# Mutations in a nanobody designed against a Eubacteriales serine kinase

## The starting interface

The starting design was a 124-residue nanobody (VHH) modelled against a Eubacteriales serine kinase, possibly one domain of it. All structures and outcomes here were computed, and no affinity was measured.

Target: MASVTIRLNSIGEVKEFNRIAATVPGDVDLHSGRYCVDAKSIMGIFALNLARELTVDSPTLSEEELHKKFAAFLAD

Starting design: QVQLVESGGGSVQAGGSLRLSCAASGSPLSDLFTAWFRQAPGKGREGVAVIDDRPNYADAVKGRFTISQDNAKNTLYLQMNSLKPEDTAMYYCAAGTDDSRITGSNFSELMAYWGQGTQVTVSS

Computed backbone of the complex, before any changes:
């Protein structure tokens, strides 16, 4: 299970993140603390507390691939 | 100044249908991120449906509700079929923009513009 830490700072960034997640084979999970949602569901994403760092998990991508896919959102 | 006005609420028996409308002025809906929310008595506002590139729904309403947008009429719709008593709530039209910064902890806080709400009551 590869993971990467991100931030989503605007509605526009949420929309782009969701679009990219849809291109990833298999499940993509987005975590805000202990809460977890399907990153392929934009309603799910908006249900999280987005005013903090988030974690993206993928069972299908390597850590390198995951970083590359979500490079625009990487937390510092 | 963006204004949103809902209509189409009312009382129906379980299994019935209603169509909600949200007339927008001050900005084209095509420039906005638009959504329907609802609030049942004693509960917080919850997202029901959003429309972006494609519609997306809360699990509780999937298969029963359809969000749509008529850009020529600048109007957002929520078609509500197979209504249940649990759907009883005040329904709100809401909108934000792509530039809306995420500074709050929940979805309703991202919306800059709200309608007055329209009541939907479903009796068993």
């Amino acid at each position: 299970m590869a993971s990467v830490t991100i931030r989503l700072n605007s509605i526009g960034e949420v929309k782009e993140f969701n679009r990219i997640a849809a291109t990833v084979p298999g499940d993509v999970d987005l975590h805000s603390g202990r809460y977890c949602v399907d990153a392929k569901s934009i309603m799910g994403i908006f249900a999280l507390n987005l005013a903090r760092e988030l974690t993206v998990d993928s069972p299908t991508l390597s850590e390198e691939e995951l970083h590359k896919k979500f490079a625009a959102f990487l937390a510092d | 100044q963006v204004q949103l006005v809902e209509s189409g609420g009312g009382s129906v028996q379980a299994g019935g249908s209603l169509r909600l409308s949200c007339a927008a002025s001050g900005s084209p809906l095509s420039d906005l991120f638009t959504a329907w929310f609802r609030q049942a008595p004693g509960k917080g506002r919850e997202g029901v449906a959003v429309i972006d590139d494609r519609p997306n729904y809360a699990d509780a309403v999937k298969g029963r509700f359809t969000i749509s947008q008529d850009n020529a009429k600048n109007t957002l719709y929520l078609q509500m079929n197979s209504l249940k008593p649990e759907d009883t709530a005040m329904y709100y039209c809401a909108a934000g923009t792509d530039d809306s910064r995420i500074t709050g902890s929940n979805f309703s806080e991202l919306m800059a513009y709200w309608g007055q709400g329209t009541q939907v009551t479903v009796s068993s």

Numbering is sequential along each chain rather than by an antibody scheme. The binder's F33 (CDR1) and L110 (CDR3) lay against target I11 and F46, and its F107 against target M43 and F46. CDR2 met the target's helical K15, I42 and M43, while the CDR3 backbone hydrogen-bonded to that of target N9, I11 and G12.

Each design added binder mutations to the baseline, the best design up to that point.

## CDR3 and CDR2 at the target helices

The first design was G96V+D98P+S105I, all in CDR3. G96 had no steady contact, D98 packed against target G12 and K15 and formed a salt bridge with the latter, and S105 rested on target N49. Predicted affinity stood above that of the starting design, making this the baseline. V96 grazed target I11, and I105 stayed on target N49. P98 gave up the salt bridge but made backbone hydrogen bonds to both target I11 and G12, while binder S100 stopped packing on I11. Proline may have stiffened the loop usefully, though no mutation was tested alone.

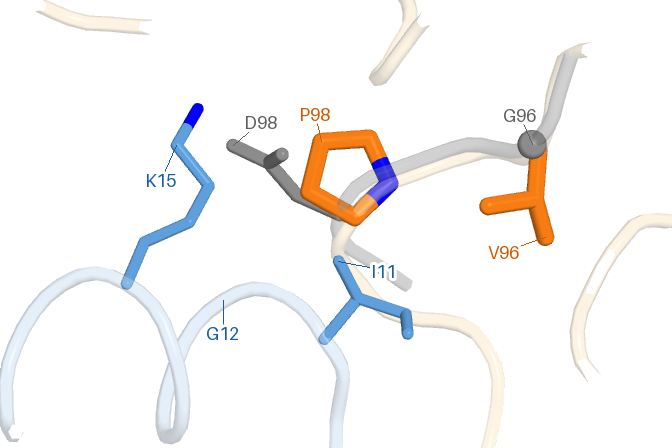
D98P and G96V near target I11, G12 and K15, with old side chains gray, new ones orange and target residues blue. In every panel, a dashed line is a polar contact in that particular model; the text counts only contacts that most of the models share.

N56H altered a CDR2 residue that touched target I42 and M43 and hydrogen-bonded to the M43 backbone. The variant's affinity was estimated to be higher than the baseline's, and it was carried forward. H56 retained only the I42 contact. Its ring may cover that nonpolar side chain better than an amide does.

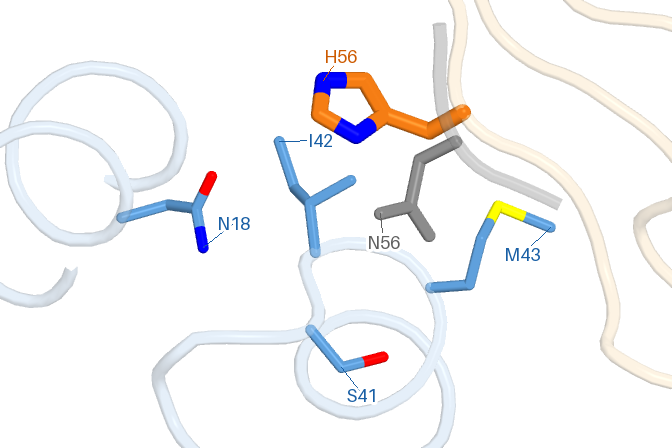
N56H with target N18, S41, I42 and M43.

## CDR3 along the target loops, with CDR1 and CDR2

I102M replaced a CDR3 residue that packed against target N9, S10 and L50 and shared a backbone hydrogen bond with N9. The complex was predicted to bind less tightly than the baseline. M102 kept those interactions and also reached target L8 and V14, so the wider reach perhaps failed to repay the cost of ordering a flexible side chain.

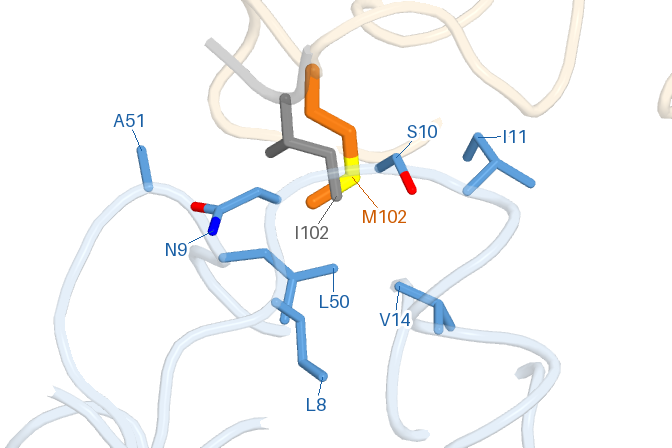
I102M among target L8, N9, S10, V14 and L50.

In A58Q+P98E+S100F, A58 had grazed target M43, P98 had bonded to the target backbone at I11 and G12, and S100 had skimmed target N9 to I11. Computed affinity was about level with that of the baseline, which was retained. E98 kept the backbone bonds and restored the salt bridge to target K15, and binder V96 packed on target I11. Q58 and F100 remained marginal. The salt bridge brought no evident net benefit in this combination.

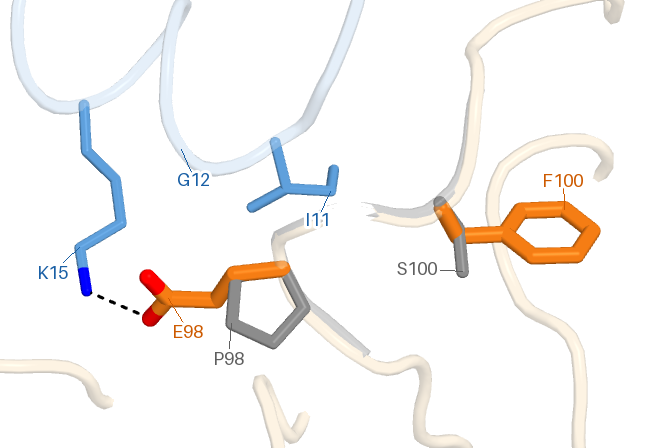
P98E and S100F beside target I11, G12 and K15.

Y57E+I102K+L110K changed Y57, in faint contact with target M43, I102 on the target loops, and L110 on target I11 and F46. Its affinity was estimated to be lower than the baseline's. E57 stayed peripheral. K110 kept its packing, reached target L50 and hydrogen-bonded to the target backbone at F46 and L48. K102, however, lost the isoleucine's contacts, and binder I105 left target N49. Charges may have suited this largely nonpolar patch poorly.

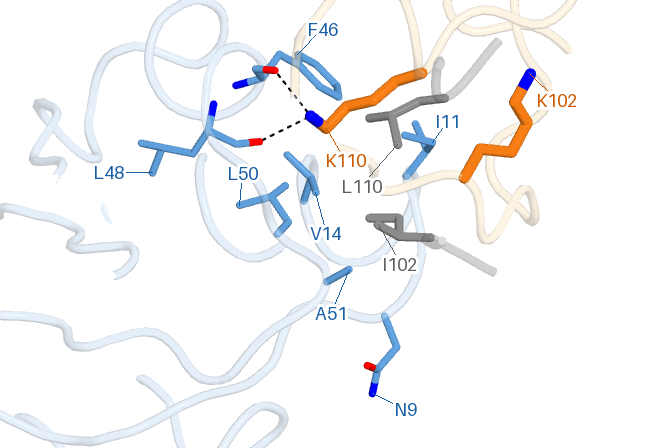
L110K and I102K near target N9, I11, F46, L48 and L50.

F33W+Y57I+L110Y again changed Y57 and L110, along with F33, which now touched target I11, K15 and F46. The modelled complex bound less tightly than the baseline. W33 kept the same partners, and I57 had no steady one. Y110 traded target I11 for L50 and hydrogen-bonded to the target backbone at L48 and L50. The larger rings may have fitted less well, but their effects could not be separated.

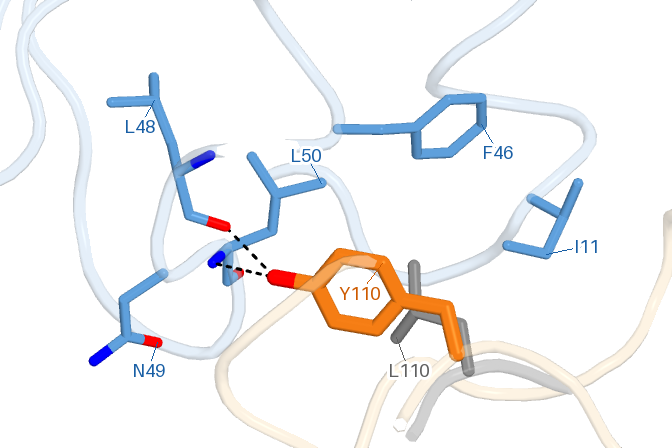
L110Y with target I11, F46, L48, N49 and L50.

H56Y+S100G+F107H replaced H56 on target I42, the lightly engaged S100, and F107 on target F46. Predicted affinity fell far below the baseline's. The binder could not be placed reliably, so no new contacts could be read. A more polar ring beside target F46 and a loop loosened by glycine were both possible causes.

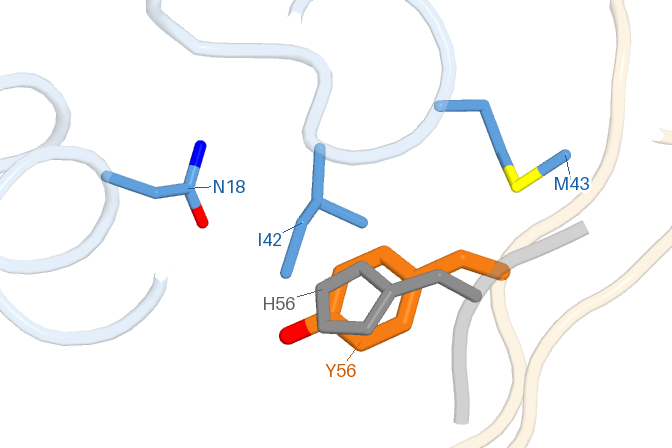
H56Y with target N18, I42 and M43.

I102L substituted an isomer for the isoleucine lying on target N9, S10 and L50. Affinity was estimated to be lower than the baseline's. L102 preserved those contacts and the backbone bond, and added target I11. Together with the methionine result, this suggested that isoleucine's β-branched shape mattered more than how many residues were touched.

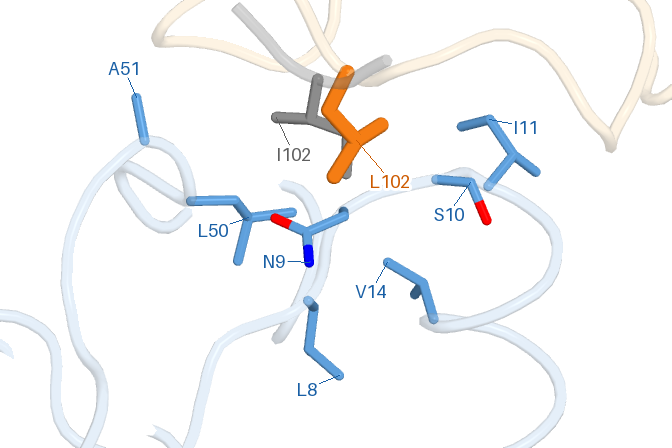
I102L among target N9, S10, I11 and L50.

I102L+N106R paired that substitution with one at N106, which brushed target F46. This complex was also predicted to bind less tightly than the baseline. L102 sat as before, and R106 found no lasting partner with which to compensate.

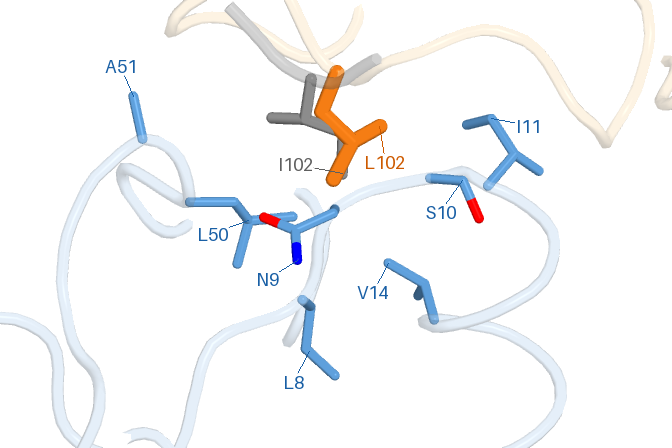
I102L, from I102L+N106R, near target N9, S10, I11 and L50.

## The rim around target M43

L32Y+A58V changed L32, a CDR1 residue without steady target contact, and A58, at the edge of target M43. Computed affinity stood above the baseline's, and this design replaced it. V58 packed against target M43, plausibly adding nonpolar contact. Y32 stayed off the target, although an indirect contribution could not be excluded.

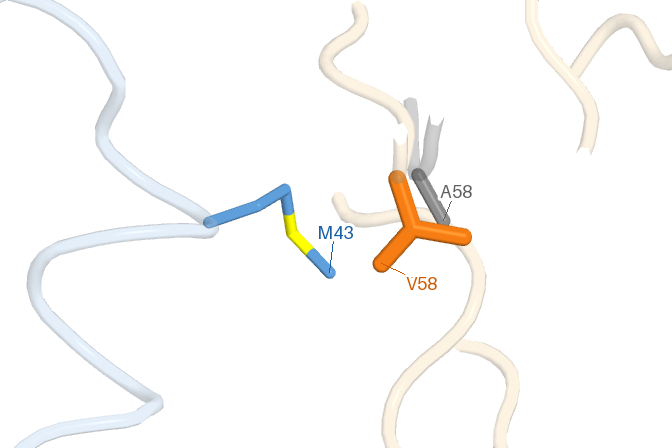
A58V beside target M43.

P55G+V58A+T97P removed that valine from target M43 and changed two residues lacking steady contacts. The variant's affinity was estimated to be higher again, and it became the baseline. A58 merely grazed target M43, binder H56 lost a contact it had made there in the preceding baseline, and neither G55 nor P97 engaged the target. The contacts did not explain the gain. Altered loop conformations may have, and V58 was evidently dispensable in this setting.

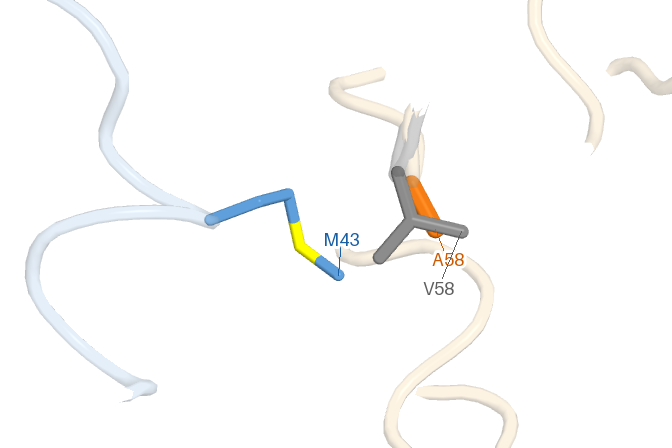
V58A beside target M43.

## The periphery and centre of the site

Y57I+G104E changed Y57, still faintly touching target M43, and G104, which skirted target N49 and A51. The complex was predicted to bind much less tightly than the baseline. I57 grazed target M43 and E104 only target A51. Such small contact changes left the loss unexplained, though CDR3 may have needed glycine's backbone freedom.

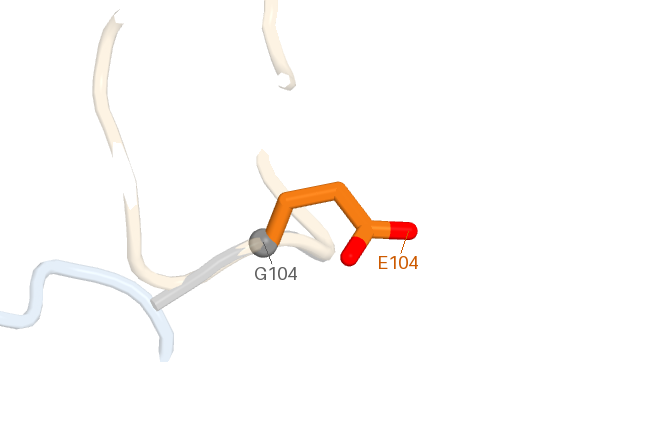
G104E, with no target residue close enough to be drawn.

Y57H+P98Y replaced the same tyrosine and the proline bonded to the target backbone at I11 and G12. Predicted affinity stood far below the baseline's. Y98 packed against target G12 and K15 and hydrogen-bonded to K15, but lost the backbone bond to I11, which binder S100 picked up. H57 had no steady contact, and binder V50 displaced H56 as the partner of target I42. The binder may have shifted to a poorer fit.

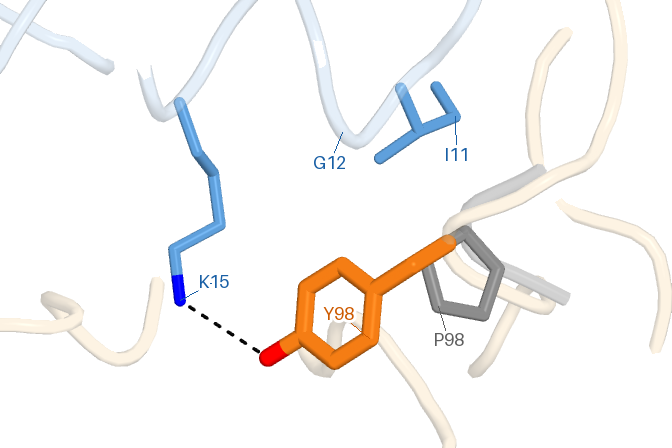
P98Y with target I11, G12 and K15.

F33Y added a hydroxyl to the ring lying against target I11, K15 and F46. Affinity was estimated to be lower than the baseline's. Y33 kept those partners, and binder F107 gained contact with target M43. Like W33 earlier, tyrosine brought bulk and a polar group, which this site may accommodate poorly.

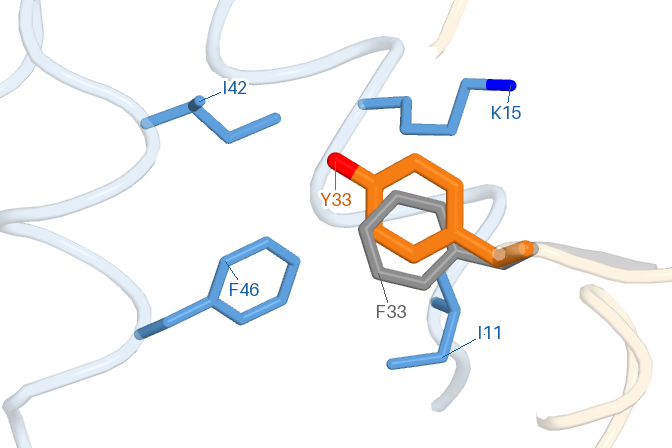
F33Y among target I11, K15, I42 and F46.

D99I replaced a CDR3 residue that only brushed target S10. The complex was predicted to bind far less tightly than the baseline, and no dependable binding geometry emerged. Given its slight contact, the aspartate may have served mainly to support the loop's shape.

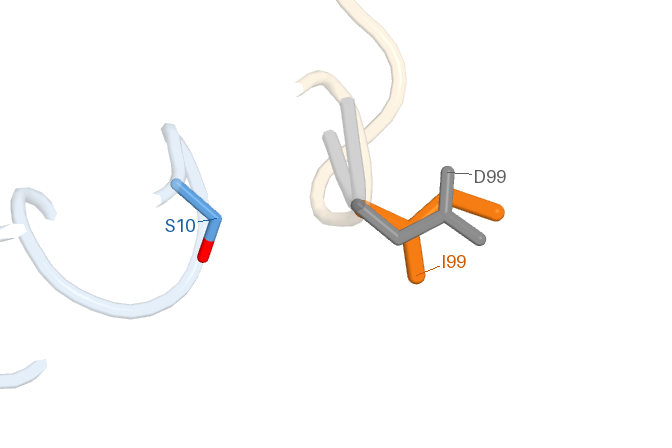
D99I beside target S10.

I102M was tried on this newer baseline, where I102 still lay on target N9, S10 and L50. Computed affinity again stood below the baseline's. M102 kept the backbone bond and additionally reached target L8, I11 and V14, reinforcing the inference that shape outweighed reach.

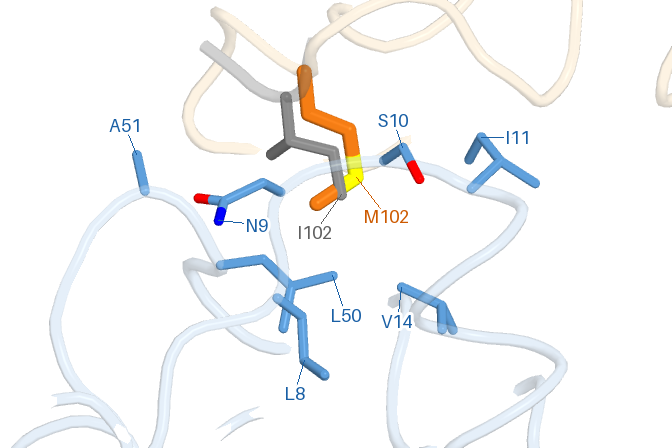
I102M among target L8, N9, S10, I11, V14 and L50.

## What the target asks of a binder

The best design was L32Y+P55G+N56H+G96V+T97P+D98P+S105I. Its interface was modelled with confidence, and its predicted affinity was far above that of the start.

Final design: QVQLVESGGGSVQAGGSLRLSCAASGSPLSDYFTAWFRQAPGKGREGVAVIDDRGHYADAVKGRFTISQDNAKNTLYLQMNSLKPEDTAMYYCAAVPPDSRITGINFSELMAYWGQGTQVTVSS

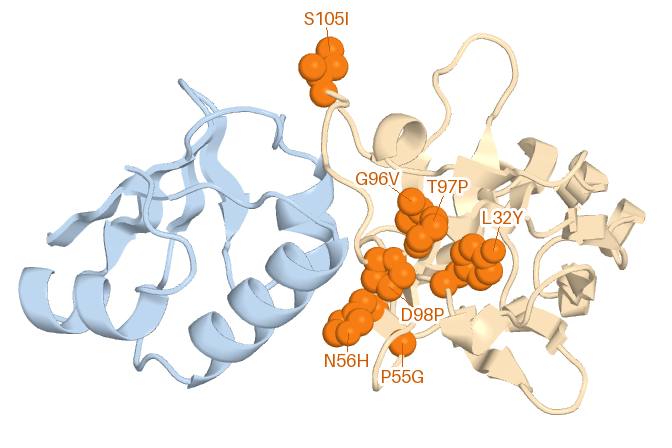
The final complex, with the target pale blue, the binder pale orange and side chains that differ from the start as orange spheres.

The predictions favored nonpolar cover for target I11 and F46, supplied by the binder's F33, V96, F107 and L110, with V50 on target M43 and I105 on target N49. Single mutations supported phenylalanine at binder position 33, histidine at 56 against target I42, aspartate at 99, and isoleucine at 102 against target N9, S10 and L50. The best design held the target backbone at N9, I11 and G12 through I102 and P98, and needed no salt bridge from position 98 to target K15.

The predictions disfavored tyrosine at 33, isoleucine at 99, and leucine or methionine at 102. Every design replacing binder Y57, G104, F107 or L110 also lost ground, though always alongside other mutations. Additional contacts or hydrogen bonds alone were a poor guide to predicted affinity.